# Reshaping a minibinder against a DUF6265 protein

Our target was a DUF6265 domain-containing protein from Bacteroidota, or possibly one domain of it. The site lay across a set of beta strands and their adjoining loops, where aromatic, aliphatic and charged side chains mingled.

Here is the target sequence: MKKIVLLFAVTLLSHQTFAQLKAAVKDLSFMAGKWTLKHEWGDMEEFWGAPMGDNMASIFRCVKDGKVVFYEFMVIEETDGVPVMKLRHFNKGSIGWEDKDRPYLMPAIKLTKNEVLFESVDKTVRITYRRVSPVKLDCILDEKDKKGVWKKDVFNYSLSK

And here is the starting minibinder, 91 residues long: MVFWRFKRLAIRLARRLEREAKRRRRDGGGNDADLVRYPLREFRRSYRDLRPEMPEDMTENQLRAFQRFAKDLLKDAFKDADDSEIDEYLR

Computed backbone of the complex, before any changes:
Amino acid sequence: MKKIVLLFAVTLLSHQTFAQLKAAVKDLSFMAGKWTLKHEWGDMEEFWGAPMGDNMASIFRCVKDGKVVFYEFMVIEETDGVPVMKLRHFNKGSIGWEDKDRPYLMPAIKLTKNEVLFESVDKTVRITYRRVSPVKLDCILDEKDKKGVWKKDVFNYSLSK
Amino acid sequence: MVFWRFKRLAIRLARRLEREAKRRRRDGGGNDADLVRYPLREFRRSYRDLRPEMPEDMTENQLRAFQRFAKDLLKDAFKDADDSEIDEYLR
């Protein structure tokens, strides 16, 4: 009887390791601005509107030699006290990749003063936004491959007018 | 989701193909069809390797949108390539 109770208590303690992140979209205001970068994929522009209550919105485009490579539309919305980035990819012509009711979902799992980490629900993709200075924002894309090895792409954005 | 990894691979392959095509034009030799066919086989192998990892509920519309993305990248890299040839490699 007591040995069984101790085993259950140890099991319960090991399942209580982390609290869910509780944060507000207003805490992501450091991301707001028009961000640009010349990159091997193309010229990139990512515009984040300032928080408007419980949400932020963003338009992204990648352009090579004057032609669109792809667009993204992103919102960050509070869901049960967690900022969740909801992302869609588009081809030239605004032709979407994701189904109309199934955006790509990335809850925030870590937030500091000038940095937020979003992670996909299946835990295979991470996106970090970090305000490095008044005029620099880093976007770090981490992807896990089939062997469980993380691959990184870094986008060192500069603030545009 | 596999879209992030596949997106990255498609763009990097297209940019490599573009650089190879530019090098060939400077050197004045070779066959543009051969420059397209070898990299397209490499792309097709990468696509085939990733396909089992795609979400089970991926719709035909999502697959076609992604195939259009890859096709547009390849056509920008290889302006002389026949549309039907590129479509064959993306099926």

Every structure and outcome I'll describe was computed, and none was measured. In each round, a script made substitutions in the best design so far, which I'll call the reference.

## Round 1: F69I+D72E

We began with F69I+D72E, both in the binder's third helix. The starting design could not be placed reliably on the target, so I can't say what either residue touched. Per the model, the pair probably impaired recognition of the target. The variant's position was also uncertain, leaving no contacts to explain the result, and the start remained the reference.

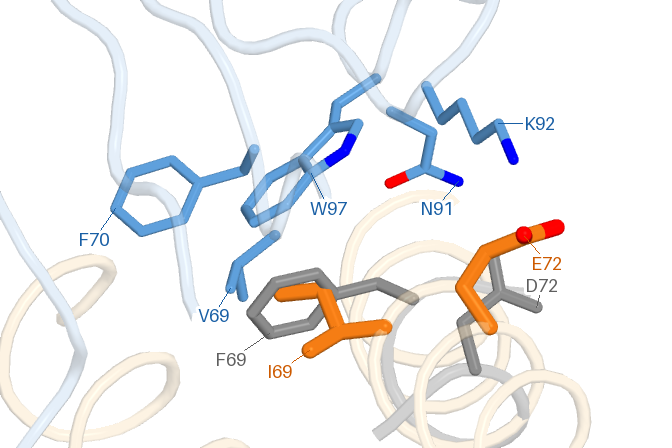
Binder F69I+D72E near target V69, F70, K92 and W97, with old side chains gray, new ones orange and target residues blue. Only one of the repeated predictions is pictured each time, with dashes for its possible hydrogen bonds; the text counts only contacts that most of the models share.

## Round 2: R12Y+D72E

Next, D72E was paired with R12Y in the first helix, again with no known contacts to go on. When R12Y+D72E was modeled, the complex was destabilized. No dependable arrangement emerged to tell us why, and the pair was dropped.

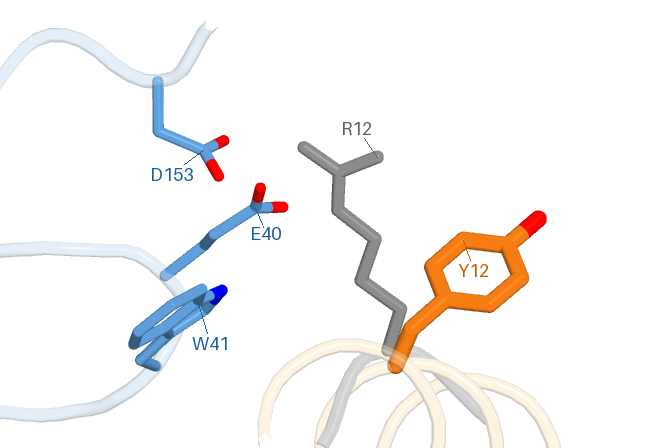
Binder R12Y beside target E40, W41 and D153.

## Round 3: F3K+E53K

F3K+E53K put lysines at two binder loop positions whose partners were unknown. Versus the reference, it was predicted to bind worse. Its placement stayed unresolved, as did the cause, and neither lysine was kept.

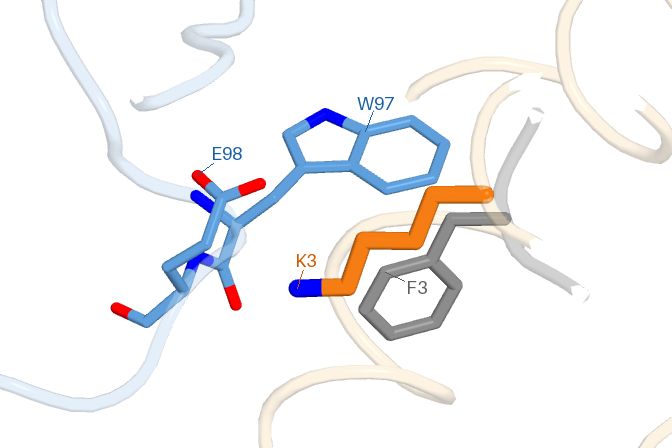
Binder F3K with target W97 and E98.

## Round 4: Q62E+D72N

Q62E+D72N moved a negative charge along the third helix, between positions with no established contacts. I'd call it a predicted winner for binding the target, and it became the reference.

Now we had an interface to look at. Binder E62 lay against target E98, D99 and R102, forming a salt bridge with R102 and a hydrogen bond to the D99 backbone, despite that aspartate's like charge. Binder N72 only grazed target K92. The salt bridge may have helped locate the helix, but neither substitution was tested alone.

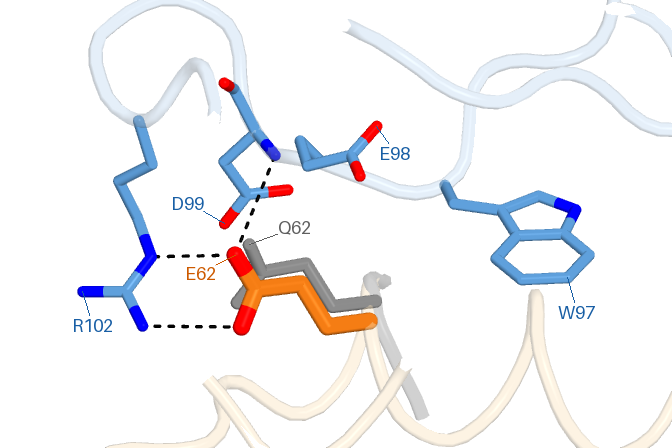
Binder Q62E among target W97, E98, D99 and R102.

## Round 5: R5E+F69Y

Consider R5E+F69Y. Binder R5, in the first helix, had touched target D145, while binder F69 rested on target V69, F70 and W97. Per the model, the pair probably impaired recognition severely. It had no reliable placement and was discarded. An acid near D145 could have been repelled, or a hydroxyl could have been costly to bury on that nonpolar patch.

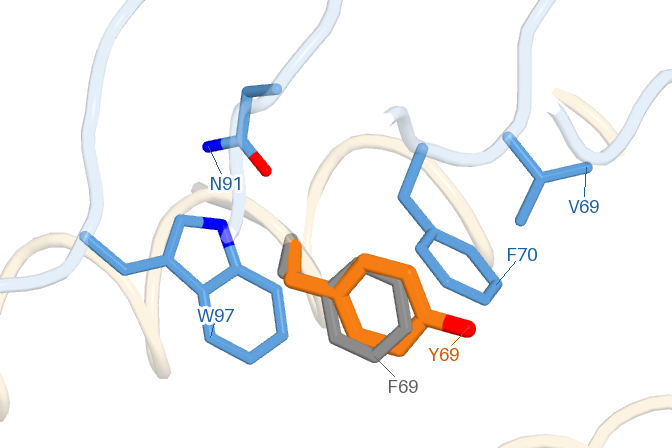
Binder F69Y near target V69, F70, N91 and W97.

## Round 6: K7R+E18D

K7R+E18D preserved both charges in the first helix. Binder K7 had contacted target F70, H89 and W97, hydrogen-bonding to H89 and pairing with E72, while binder E18 sat near target D65. When this pair was modeled, the complex was destabilized, so the reference stood. The new contacts were uncertain, though arginine's broader end group may have fitted poorly among the rings.

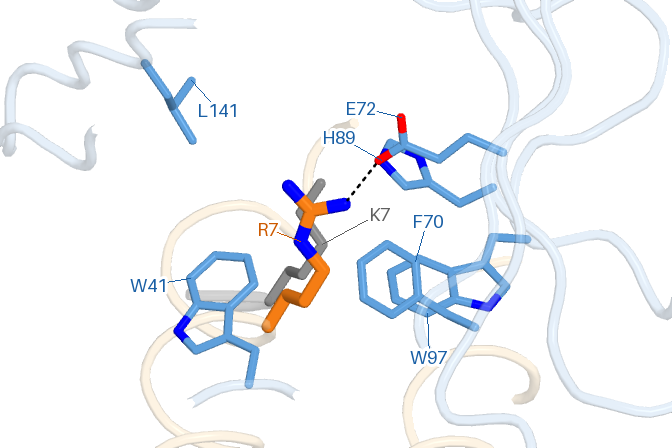
Binder K7R amid target F70, E72, H89 and W97.

## Round 7: I11R+M58I+F69D

Then came I11R+M58I+F69D. In the binder, first-helix I11 had leaned on target W41 and F70, loop residue M58 had brushed target R102, and F69 had covered target V69, F70 and W97. Versus the reference, the variant was expected to bind far worse, and it was rejected. It lost its defined position, plausibly because charged groups are expensive to strip of water and press against hydrophobic surfaces.

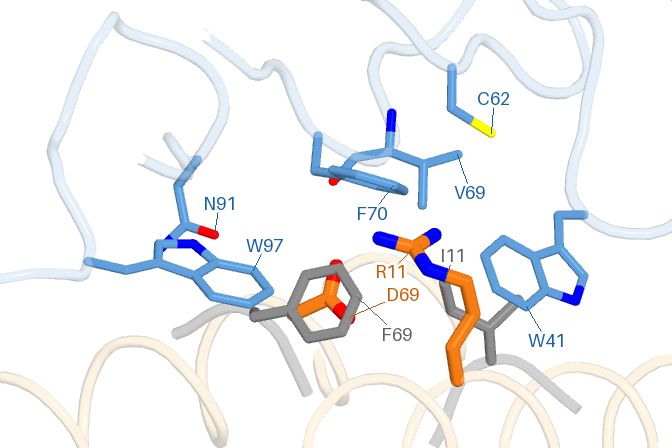
Binder I11R+F69D, laid onto the earlier design's pose, with target W41, V69, F70 and W97.

## Round 8: R12M+R15A+L73A

R12M+R15A+L73A removed two first-helix arginines and a third-helix leucine. R12 had formed a salt bridge with target D153, R15 had hydrogen-bonded to the backbone of target E40 and W41, and L73 had skimmed target V69. I'd call this a heavy loser for predicted binding. No trustworthy complex remained, and we moved on without it. I suspect the arginines' polar contacts mattered, though the three effects can't be separated.

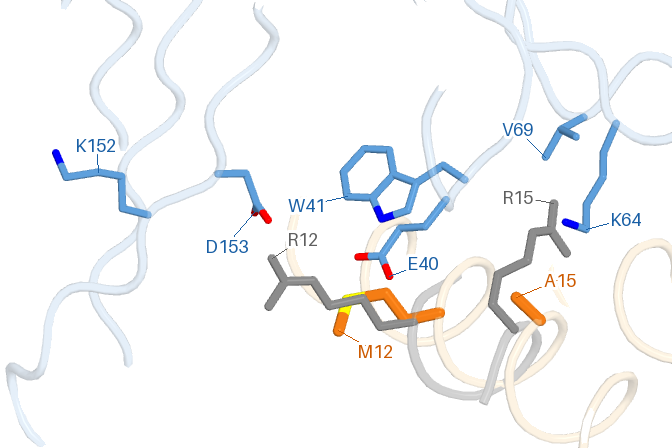
Binder R12M+R15A near target E40, W41, K64 and D153.

## Round 9: F3V+R5K+E62D

F3V+R5K+E62D shortened three binder side chains. F3 had met target W97 and E98, R5 had met target D145, and E62 had bridged to target R102. Per the model, the trio probably did great harm to recognition, and it was set aside. The binder's position became unclear. Perhaps these contacts depended on reach and shape, which even chemically similar residues don't share.

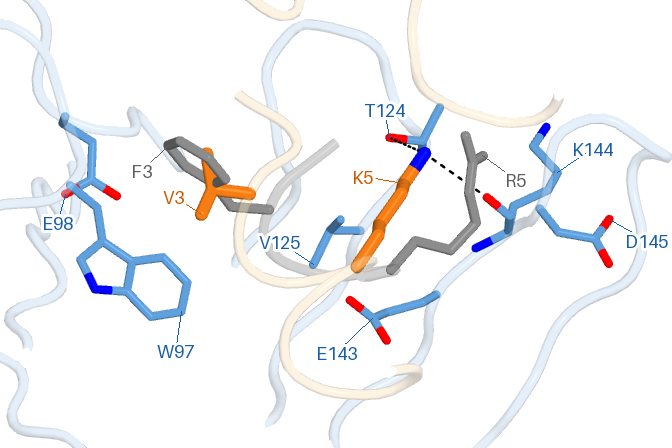
Binder F3V+R5K with target W97, E98, E143 and D145.

## Round 10: M1P+R12K

M1P+R12K changed the binder's first residue, which had touched target Y104, and the arginine paired with target D153. When it was modeled, the complex was greatly destabilized, and the reference stayed. With no credible arrangement to inspect, I can only suggest that rigid proline or shorter lysine failed to reproduce the old contacts.

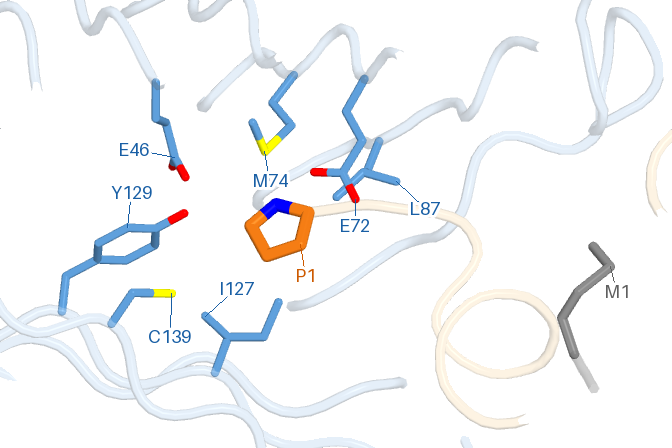
Binder M1P, overlaid on the earlier design's pose, with target E72, M74, L87 and I127.

## Round 11: K7I+A65G

K7I+A65G replaced the binder lysine that sat among target rings and paired with target E72, along with a third-helix alanine touching target W97. Versus the reference, it was predicted to bind far better, and both substitutions were carried forward.

Binder I7 nestled against target W41, F70 and W97, while binder G65 kept the backbone hydrogen bond to target N91. Binder W4 now hydrogen-bonded to target E72, and binder V2 took over from M1 at target Y104. Notice that salt bridges were lost, both from binder K7 and between binder R8 and target E143. My reading is that the aromatic patch preferred a hydrocarbon to either lysine or arginine, although glycine may have contributed.

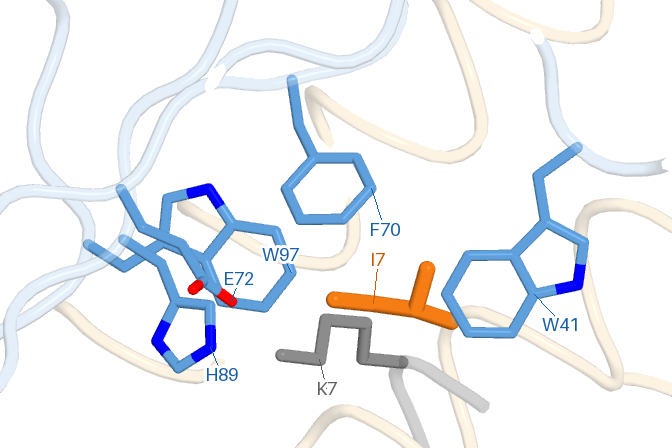
Binder K7I among target W41, F70, E72, H89 and W97.

## Round 12: I11F+E53D

With I11F+E53D, we changed a residue resting on target W41 and V69 and another just within reach of target K146. I'd call it a loser for predicted binding, by a wide margin, and it wasn't kept. Binder F11 added contact with target F70, and binder D53 settled against K146, but binder W4 lost its hydrogen bonds to target E72 and H89. The larger ring may have gained local contact by shifting the helix.

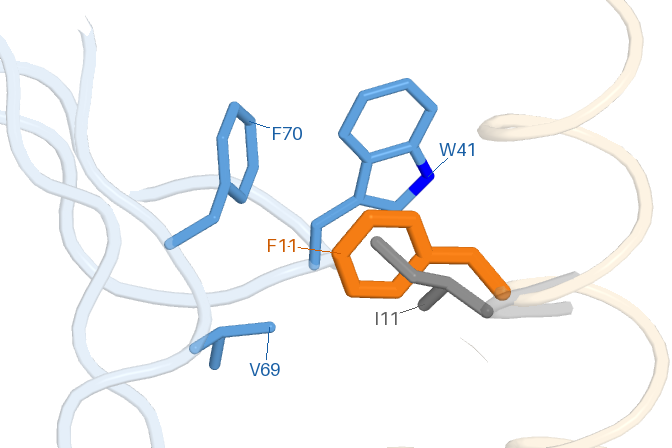
Binder I11F beside target W41, V69 and F70.

## Round 13: V2A+W4G+E53R

Now take V2A+W4G+E53R. Binder V2, in the opening loop, had touched target Y104 and V125. Binder W4, in the first helix, had engaged target E72, H89 and L141, and binder E53 had grazed target K146. Per the model, the set probably enhanced recognition, and it became the reference.

Binder A2 made a backbone hydrogen bond to target H89, and G4 retained one to target E143. Meanwhile, binder M1 gained contacts with target W41, F60 and F155. Binder R53 faced the like charge of K146, to which its neighbors lost their hydrogen bonds. Trimming the amino-terminal region may have let methionine reach a hydrophobic surface, outweighing those losses.

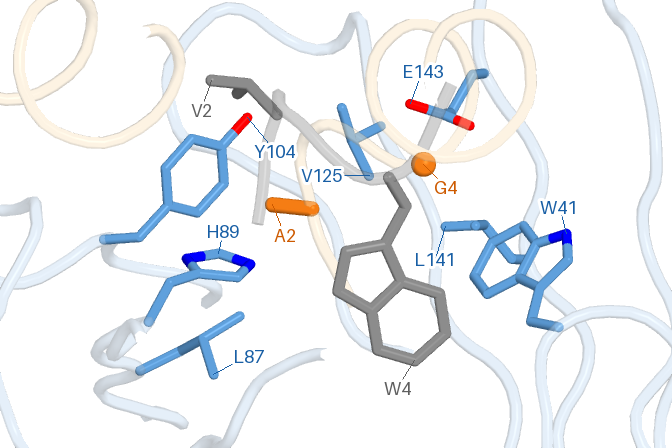
Binder V2A+W4G near target W41, H89, Y104, L141 and E143.

## Round 14: G4I+E62R

G4I+E62R altered two binder residues that made backbone hydrogen bonds, G4 with target E143 and E62 with target W97. By now, E62 sat beside target E98 without its earlier salt bridge. When the pair was modeled, the complex was sharply destabilized, so it was dropped.

Yet binder I4 touched target W41, L141 and F155, and binder R62 formed a salt bridge with E98. Binder R12 did lose its bridge to target E40, but the contacts don't readily explain so large a setback.

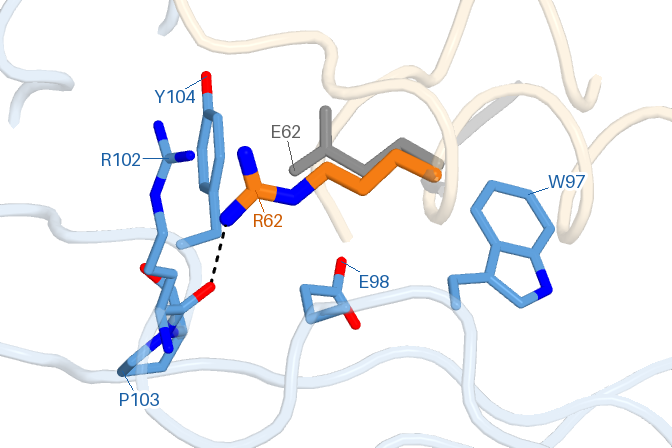
Binder E62R with target W97, E98, R102 and P103.

## Round 15: M54A+D57P

M54A+D57P involved two binder loop residues with no consistent target partner. Versus the reference, it was computed to bind far worse and was abandoned. Binder A54 brushed target D122, and P57 made a backbone hydrogen bond to target R102, while binder T59 replaced N61 in resting against target D99. Proline may have constrained the loop unfavorably, though that is conjecture.

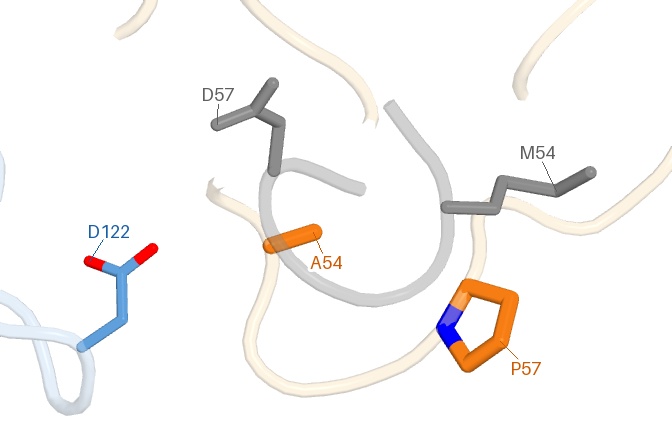
Binder M54A+D57P with target D122, the old binder laid onto the new pose.

## Round 16: N61R+E62R+L73R

N61R+E62R+L73R added three arginines to the third helix. N61 had hydrogen-bonded to target D99, E62 had adjoined target W97 and E98, and L73 had lightly met target V69. I'd call it a big loser for modeled binding, and the reference held.

Binder R62 again paired with E98, and R61 and R73 bonded to the target backbone. However, binder I7 lost target W97, and binder R15 lost its hydrogen bond to target W41. Gains on one helix may have come at the other's expense.

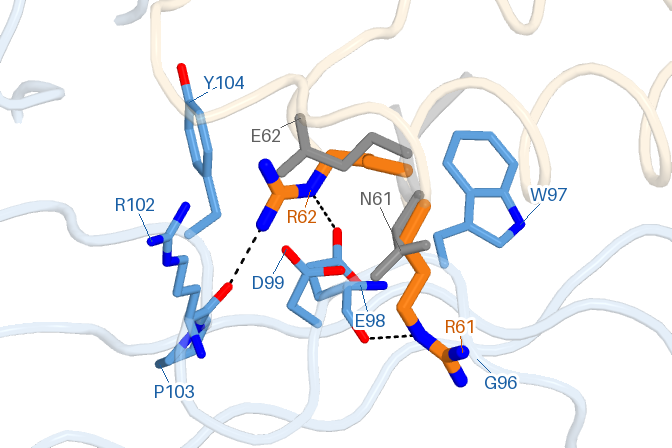
Binder N61R+E62R near target W97, E98, D99 and R102.

## Round 17: M1Q+R15M

Before M1Q+R15M, binder M1 lay among target W41, F60, F70, L141 and F155, and binder R15 bonded to the backbone of target E40 and W41. Per the model, the pair probably impaired recognition drastically. The variant could not be positioned with any certainty and was discarded. Glutamine's amide likely suited that greasy cluster poorly, and methionine's side chain could not donate arginine's hydrogen bonds, so either may have been responsible.

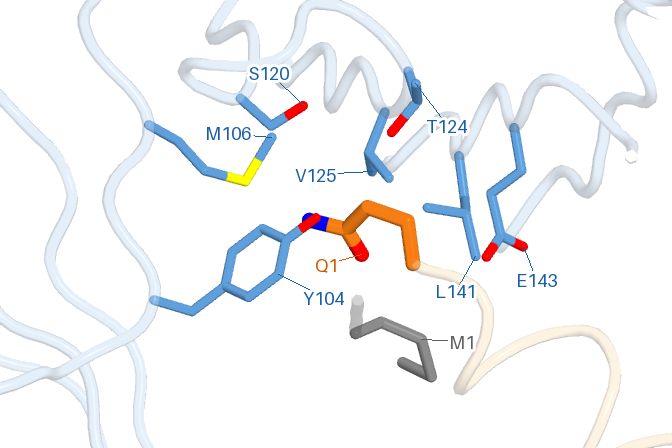
Binder M1Q, superimposed on the earlier design's pose, with target Y104, M106, V125 and L141.

## Round 18: L50I+F69M

L50I+F69M changed a second-helix leucine with no lasting target contact and the ring lying on target V69, F70 and W97. When it was modeled, the complex was destabilized, and the reference was retained. Binder M69 kept the same partners, but binder R68 lost touch with target I95. A flexible chain may have matched this patch less well than a flat, nonpolar ring.

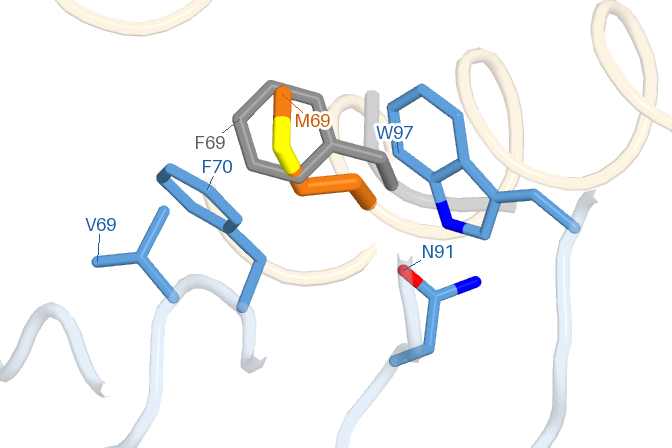
Binder F69M beside target V69, F70, N91 and W97.

## What the predictions favored

The best design came from round 13, carried V2A+W4G+K7I+E53R+Q62E+A65G+D72N, and was predicted to bind far better than the start.

Here is its sequence: MAFGRFIRLAIRLARRLEREAKRRRRDGGGNDADLVRYPLREFRRSYRDLRPRMPEDMTENELRGFQRFAKNLLKDAFKDADDSEIDEYLR

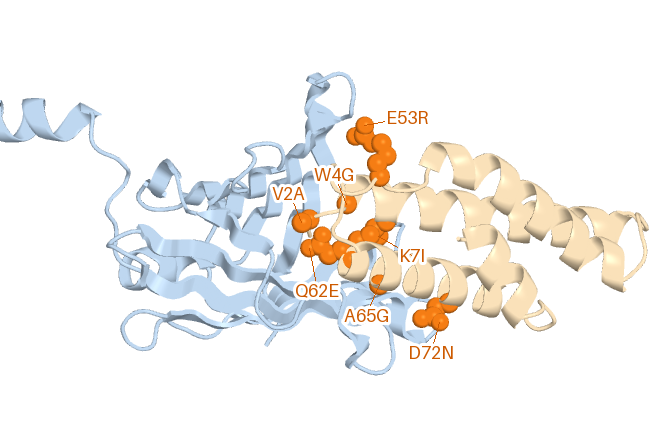
The whole final complex, with the target pale blue, the binder pale orange and side chains that differ from the start as orange spheres.

So what did this target want? The predictions favored nonpolar side chains on its aromatic surface: binder M1 among target W41, F60 and F155, binder I7 and I11 around target W41, and binder F3, F66 and F69 around target W97. They also favored small residues at binder positions 2, 4 and 65, where the backbone made hydrogen bonds. Around that center, binder R8 and R12 paired with target D153 and E40, binder R15 held the target backbone, and binder N61 and E62 engaged the target's W97 to D99 loop.

Because substitutions always came in groups, these preferences are inferences. Still, the predictions argued against putting polar groups on the hydrophobic patches, enlarging binder I11, placing proline at binder position 57, or replacing binder R12, R15, E62 or F69. Above all, they argued against adding a local contact at the cost of the fit elsewhere.